The binder covers a mostly β-stranded surface of the S-Ena type endospore appendage protein from Bacillaceae. It pairs with an exposed strand there and lays a helix alongside.

Target sequence: MKARKLRSFPSSHENHCHKRERDNCKSHYSKSKISKIICNEICGNLLLSDGIPILEIWKKIIEENTLLTISVFNNDMSTSSIRVLMNGNEESPVEFTVPPGNTLSATVDHIESVRVIQVGNGLIRGKFCLKVCFPVFCDSKRNYKKDSNTHYDC

Starting binder sequence: GILELVEKAKELGKNEGFTVSLDEKIYRDEKGEVVEKLPKVTIKASDDTRELARKVRDTFLDNPDVFVIIEN

Folding the sequences together gives this model.
């Protein structure tokens, strides 16, 4: 079941929308909360070794679906490849392998965690960057609600 | 060191309109035991300052074993 109903993006009607209590920026849809997309960028260095051959570099904590872009660089002096494993709710995980001297990237959704794994033995040095995007609730300016700290201004 | 970079970044942020903080990224195993602790630098930037924040981030990533986050 596709449980998520994508609402039509409500136009940003607050800046203009006072003609008749209604926003003329959109049709007569119900007064749903406006959603906004926020993206966080997370970067770090990687060091994998026989003593620490696996790291979980990201885990989803929030309940909202996230769009995740992952980029992993494997230094050319590393002794082996990096396997990037992205586990989610789907039947099979998404994965790719980054040989020394290369950078590979993927954009995925419905991922719950990202792990990086040493393929083989030795020492791996690298870098990763994640861009994590998710929707947030925004309140209408008509009547500000104070009982929730999840509201954002749009 | 990283402390010097953080102080420089904080000074730049005061002038340019972003903030910089330092705490720790903790890696844990499957049992929840701490495997590694790394410095974590968080740069809080608006859309107007994000490009500068990325340049600051890159100076930290030249150092090994650091996490850098840019957020709103």
């Amino acid at each position: 079941m596709k449980a998520r109903k994508l609402r039509s993006f409500p136009s940003s009607h607050e800046n203009h929308c006072h003609k008749r209590e209604r926003d003329n920026c959109k049709s007569h849809y119900s007064k749903s909360k406006i959603s906004k997309i926020i993206c966080n960028e997370i970067c770090g260095n990687l060091l994998l070794s026989d003593g620490i051959p696996i790291l979980e570099i990201w885990k989803k904590i929030i309940e909202e679906n996230t769009l995740l872009t992952i980029s992993v660089f494997n230094n050319d002096m590393s002794t082996s490849s990096i396997r990037v494993l992205m586990n989610g709710n789907e039947e099979s995980p998404v994965e790719f392998t980054v040989p020394p001297g290369n950078t590979l990237s993927a954009t995925v959704d419905h991922i719950e965690s990202v792990r990086v794994i040493q393929v083989g033995n030795g020492l791996i040095r690298g870098k990763f960057c994640l861009k994590v995007c998710f929707p947030v609730f925004c309140d209408s300016k008509r009547n500000y609600k104070k009982d929730s700290n999840t509201h954002y201004d749009c | 060191g990283i402390l010097e970079l953080v102080e420089k970044a904080k000074e730049l942020g005061k002038n340019e309109g972003f903030t910089v903080s330092l705490d720790e990224k903790i890696y844990r195993d499957e049992k929840g035991e701490v495997v590694e602790k790394l410095p974590k630098v968080t740069i809080k930037a608006s859309d107007d300052t994000r490009e500068l924040a990325r340049k600051v981030r890159d100076t930290f990533l030249d150092n090994p074993d650091v996490f850098v986050i840019i957020e709103n």

The binder's third strand forms backbone hydrogen bonds with target E41 and C43, its second helix directs R50, R54 and R57 at E41, and its first two strands reach target L55 and I52. All structures and outcomes here are computed, not measured. Mutations are always in the binder, each made on the best design so far, the working design.

## Candidate 1: R57->N and I70->E

R57 forms a salt bridge with target E41 and rests on C43, while I70 pairs with E41 through the backbone. The combination appears detrimental to predicted binding, and no reliable pose emerges. Removing a positive charge and adding a negative one near E41 could both hurt.

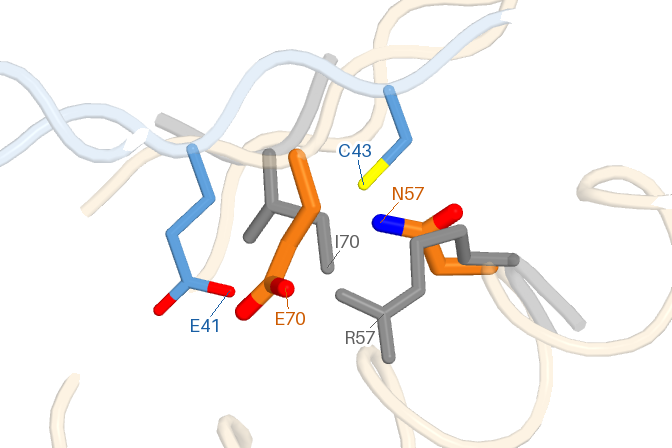
R57->N and I70->E near target E41 and C43, with the variant laid onto the earlier pose (old side chains gray, new ones orange, target residues blue). Here and below, any dashes link polar atoms that lie close in one sampled model; some don't hold up in repeat predictions, and the text doesn't count them.

## Candidate 2: R50->K and F67->A

R50 bonds to the backbone of target C39 and the carboxylate of E41; F67 lies against I42 and F128. Modelled binding drops, and the binder's placement becomes uncertain. Lysine offers fewer hydrogen bonds and alanine less nonpolar surface, so either could be responsible.

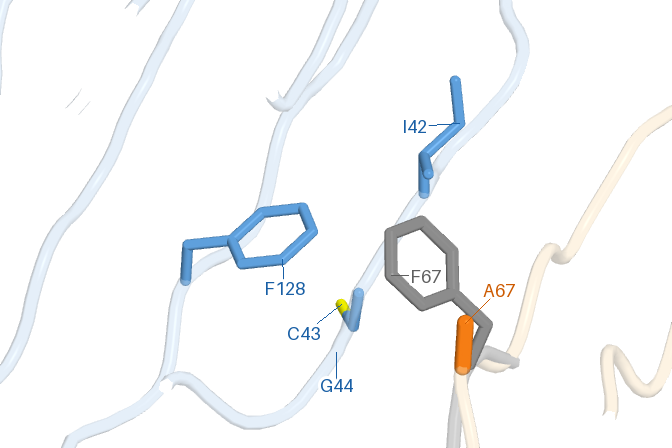
F67->A beside target I42, C43, G44 and F128.

## Candidate 3: R57->K

Here R57, the partner of target E41 and C43, changes alone. The mutation probably leaves the binder holding less tightly, with no dependable pose predicted. Since lysine keeps the charge, the site seems to need arginine's reach or its flat guanidinium group.

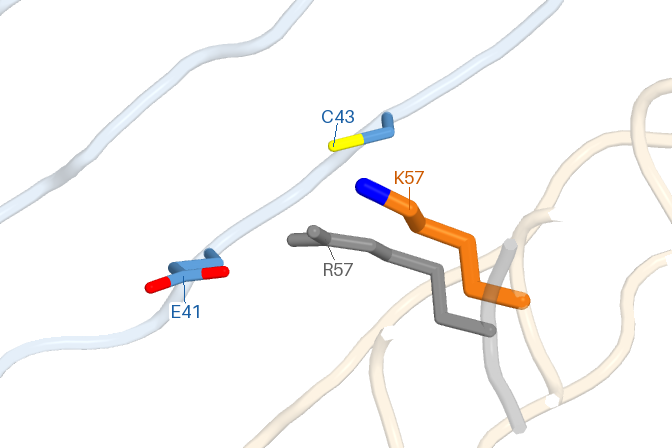
R57->K beside target E41 and C43.

## Candidate 4: F67->I

F67 extends from the third strand to target I42 and F128. Predicted binding is greatly improved. I67 keeps only the F128 contact, so added contacts do not explain the gain; a β-branched residue may suit the strand better while staying nonpolar. This becomes the working design.

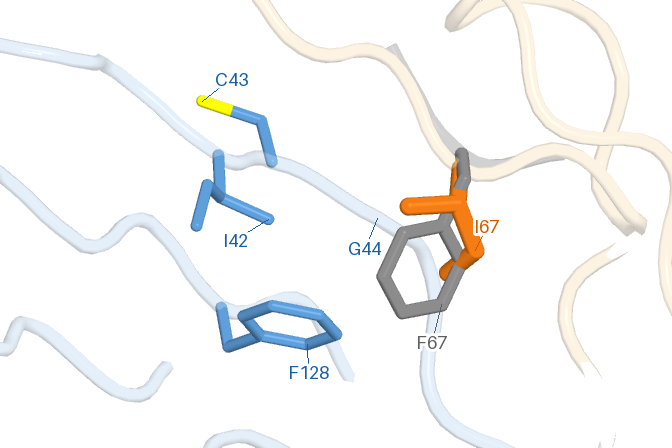
F67->I beside target I42, C43, G44 and F128.

## Candidate 5: N72->Y

The binder's terminal N72 sits against target I38. Tyrosine appears strongly detrimental to modelled binding. Y72 touches and hydrogen-bonds to E41, while binder R50 loses its bonds to both C39 and E41. The ring seems to displace a more valuable partner.

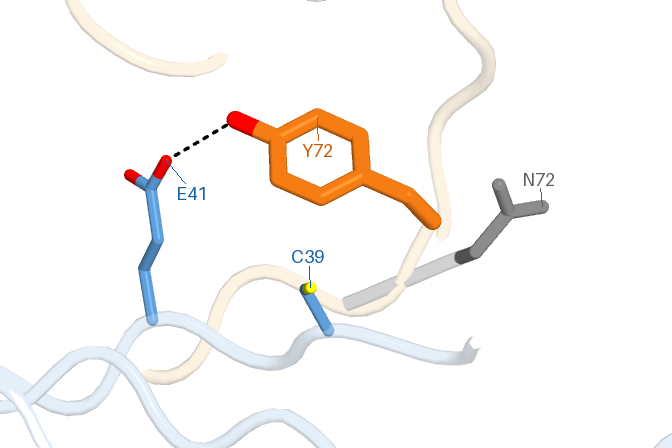
N72->Y near target C39 and E41, with the old binder laid onto the new pose.

## Candidate 6: I69->L

I69 lies against target I42. With leucine, computed binding holds steady. L69 retains that contact, suggesting that either aliphatic shape serves, although binder E71 slips from target N40. The working design keeps I69.

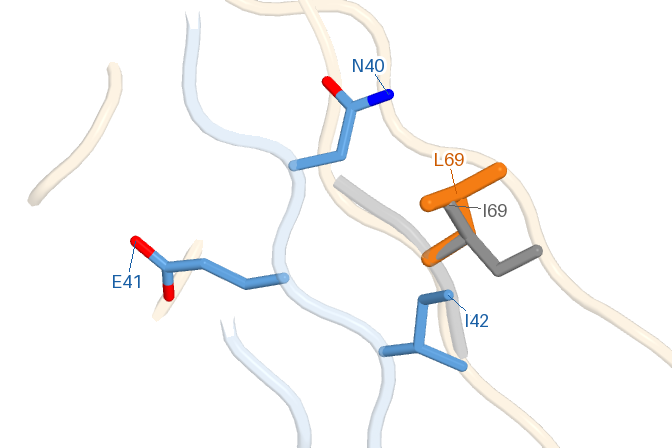
I69->L beside target N40, E41 and I42.

## Candidate 7: V35->S

V35, on the second strand, meets target I52. Serine is expected to leave the binder less tightly bound. S35 only grazes I52, and a small polar side chain is probably a poor cover for this hydrophobic loop residue.

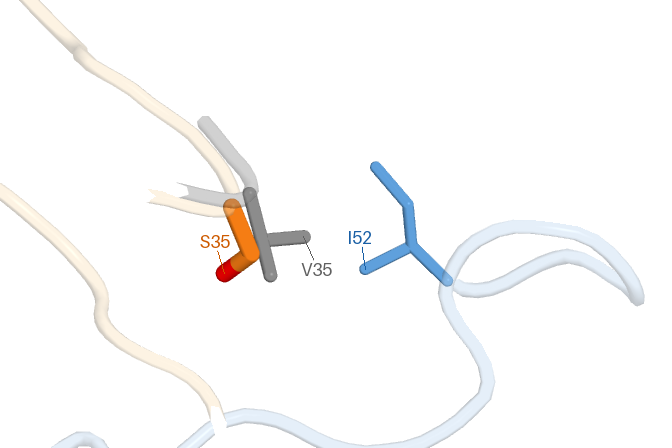
V35->S beside target I52.

## Candidate 8: R54->L and I70->D

Both residues engage target E41, R54 by a salt bridge and I70 through the backbone. Predicted binding is severely impaired, and no trustworthy complex forms. The bridge is removed, and aspartate may both repel E41 and destabilize the strand; these effects cannot be separated.

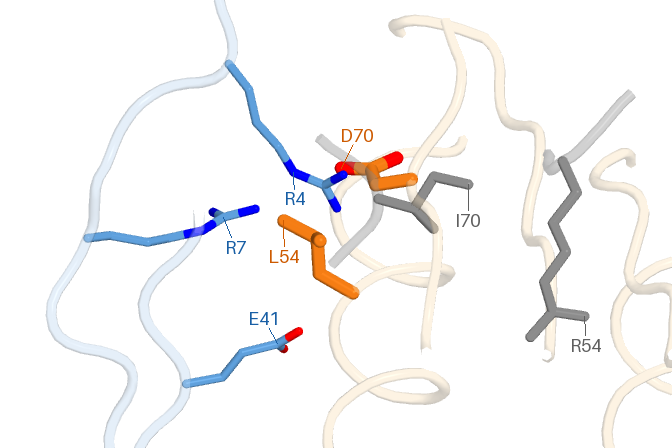
R54->L and I70->D with target R4, R7 and E41.

## Candidate 9: Y27->F

Y27, on the first strand, rests against target L55 and E56. Phenylalanine appears highly detrimental in the prediction, leaving the pose unresolved. Only a hydroxyl is removed, and it has no identified hydrogen bond to the target, so the contacts do not explain the loss.

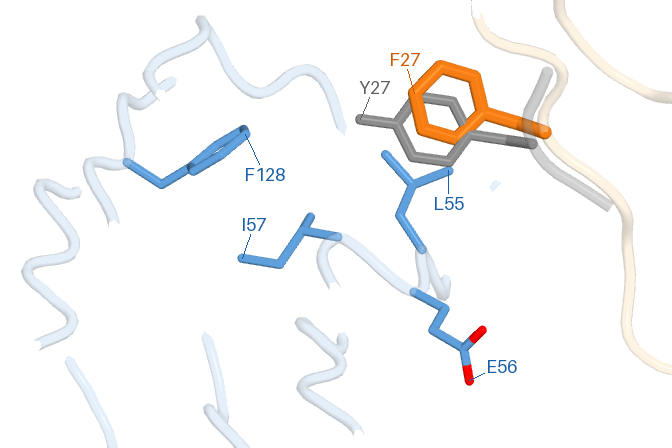
Y27->F near target L55, E56, I57 and F128, with the variant laid onto the earlier pose.

## Candidate 10: R54->N

This time R54, salt-bridged to target E41, changes by itself. Modelled binding drops sharply, and the binder finds no convincing position. Short, neutral asparagine cannot supply the ion pair, a deficit it shares with the earlier leucine.

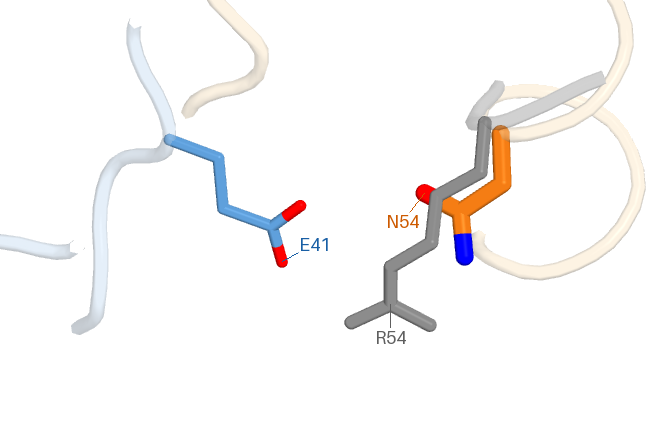
R54->N near target E41, with the variant laid onto the earlier pose.

## Candidate 11: I67->S and V68->M

I67 contacts target F128, and V68 pairs with the backbone of C43. The mutations probably leave the binder far less tightly bound, with no reliable predicted pose. Together they remove two β-branched residues and a hydrophobic partner for F128, which may loosen the strand.

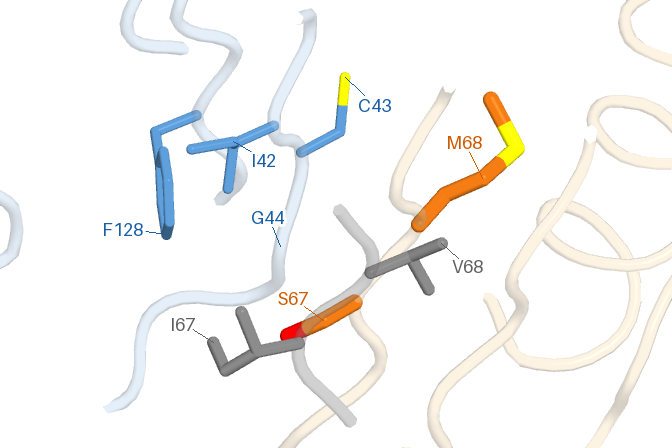
I67->S and V68->M beside target I42, C43, G44 and F128.

## Candidate 12: E36->R

E36, on the second strand, only brushes target I52 and L55. Computed binding is improved. R36 lies along L47 and hydrogen-bonds to its backbone, an added anchor that seems to outweigh binder E71 leaving target N40. The working design takes on R36.

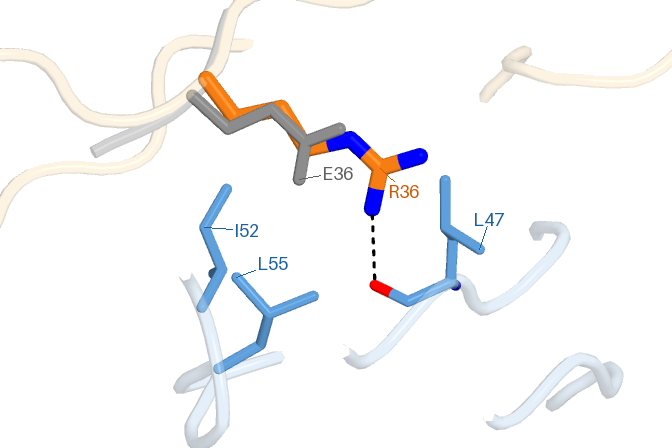
E36->R beside target L47, I52 and L55.

## Candidate 13: I70->Q

I70 pairs with the backbone of target E41. Glutamine appears very detrimental to predicted binding. The pairing survives, but binder R50 loses target C39 and E41, and binder N72 trades I38 for C39; new contacts with I52 and N40 do not compensate. Isoleucine may help hold R50 in place, a role the acidic replacements could also have disturbed.

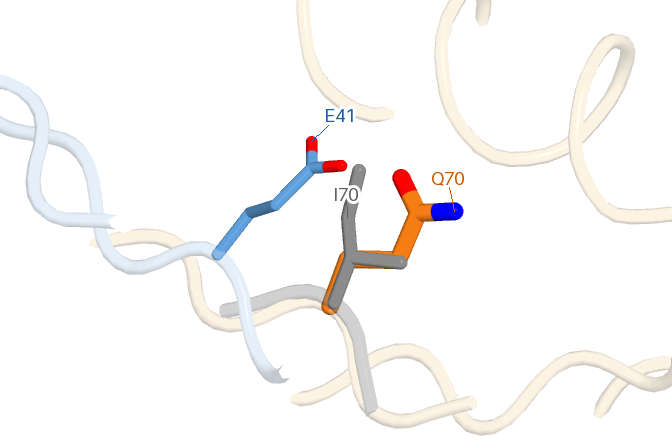
I70->Q beside target E41.

## Candidate 14: D65->N

D65 sits in a loop, just within reach of target N45. Modelled binding holds steady. N65 is equally peripheral, so the charge seems unimportant, and contacts gained elsewhere with target I52 and N40 bring no clear benefit. D65 stays.

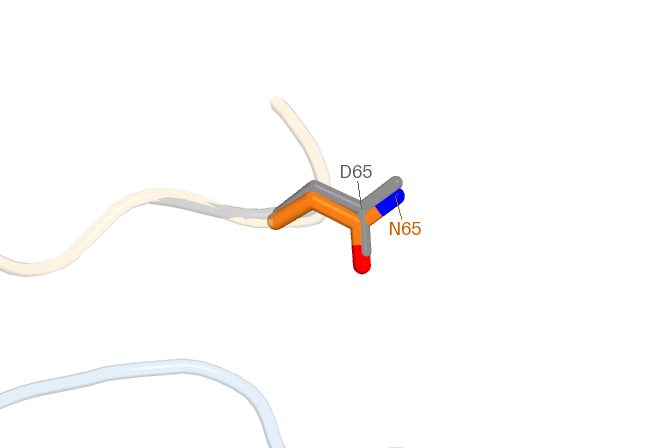
D65->N, with no target residue close enough to be drawn.

## Candidate 15: L61->T

L61, on the second helix, covers target C43 and bonds to N45 through its backbone. Threonine is expected to loosen binding. T61 loses both contacts and merely skims K127, though binder E71 regains target N40. It is probably too short to cover the strand.

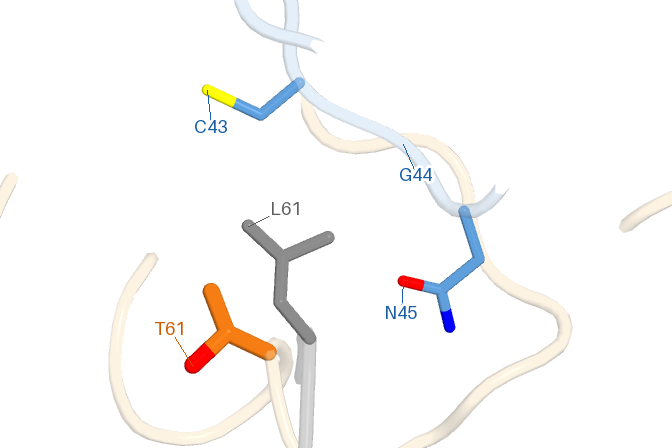
L61->T beside target C43, G44 and N45.

## Candidate 16: N63->A

N63 uses its backbone to hydrogen-bond to target N45. Predicted binding is preserved. A63 makes the same bond, which apparently needs no help from the asparagine side chain. The working design is unchanged.

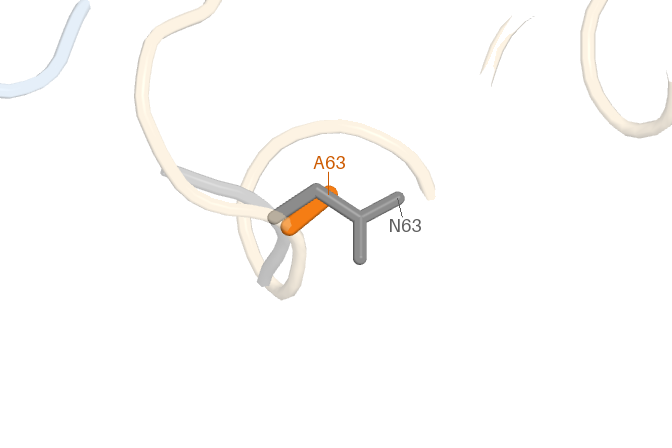
N63->A, with no target residue close enough to be drawn.

## Candidate 17: E71->Q

E71, on the third strand, makes only glancing contact with target N40. Glutamine appears inconsequential for computed binding. Q71 settles against N40 without a hydrogen bond, and proximity alone seems to add little. It is not carried forward.

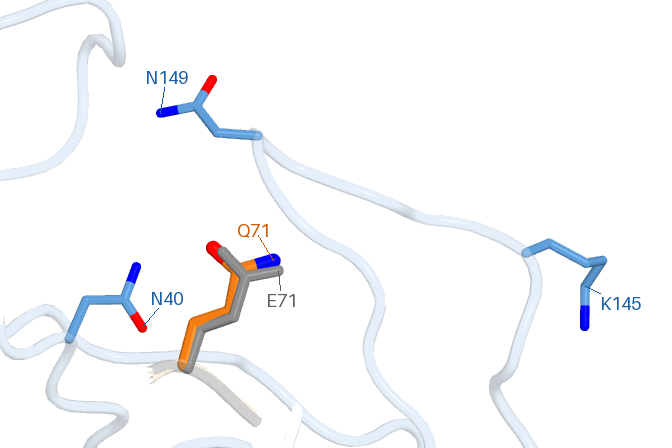
E71->Q near target N40, K145 and N149.

## Candidate 18: P64->F and E71->T

P64 lies at the fringe of target N45, and E71 at the fringe of N40. Modelled binding rises. T71 hydrogen-bonds to N40, while F64 remains peripheral. Binder D62 gains a salt bridge with target K127, and binder V66 takes over from N63 in bonding to N45. Threonine may suit the strand, and removing proline may let the loop resettle, but neither can be credited alone. Both enter the working design.

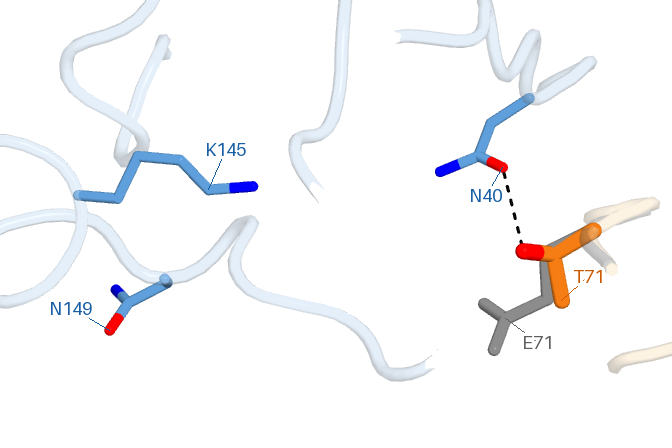
E71->T near target N40, K145 and N149.

## Candidate 19: F64->H and V66->I

F64 hardly reaches target N45, whereas V66 bonds to it through the backbone. The pair is predicted to leave the binder holding about as tightly. H64 stays marginal and I66 keeps the bonds, suggesting that main-chain geometry matters most here. Neither is adopted.

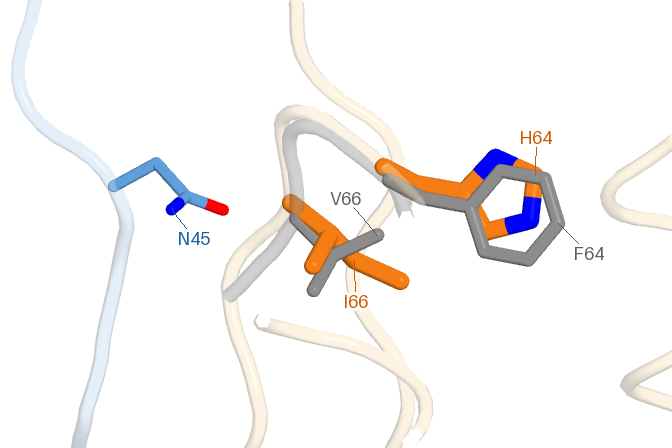
F64->H and V66->I beside target N45.

## What the target wants

The best design is candidate 18, which carries E36->R, P64->F, F67->I and E71->T. It is predicted to bind far better than the start, with a confidently modelled interface.

Final binder sequence: GILELVEKAKELGKNEGFTVSLDEKIYRDEKGEVVRKLPKVTIKASDDTRELARKVRDTFLDNFDVIVIITN

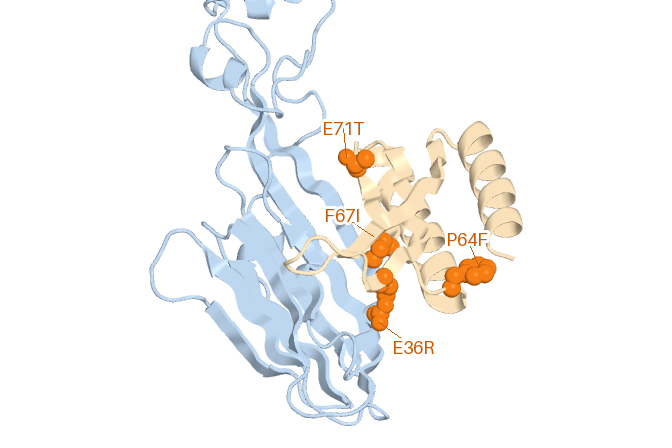
The final complex, with the target pale blue, the binder pale orange and side chains that differ from the start as orange spheres.

The predictions favor a binder whose V66, V68 and I70 pair through the backbone with target N45, C43 and E41, and whose R50, R54 and R57 surround the E41 carboxylate. They favor nonpolar cover nearby: isoleucine at binder position 67 for F128, isoleucine or leucine at 69 for I42, leucine at 61 for C43 and valine at 35 for I52. Tyrosine at 27 lies over L55, and arginine at 36 reaches the L47 backbone. Binder T71 and D62 add polar links to N40 and K127, of uncertain individual value, while positions 63 to 66 tolerate some variation.

The predictions argue against replacing the arginines around target E41, even with lysine at 57, and against removing the hydroxyl of binder Y27. They also disfavor small polar residues at 35 or 61, and changes that dislodge R50, such as glutamine at 70 or tyrosine at 72.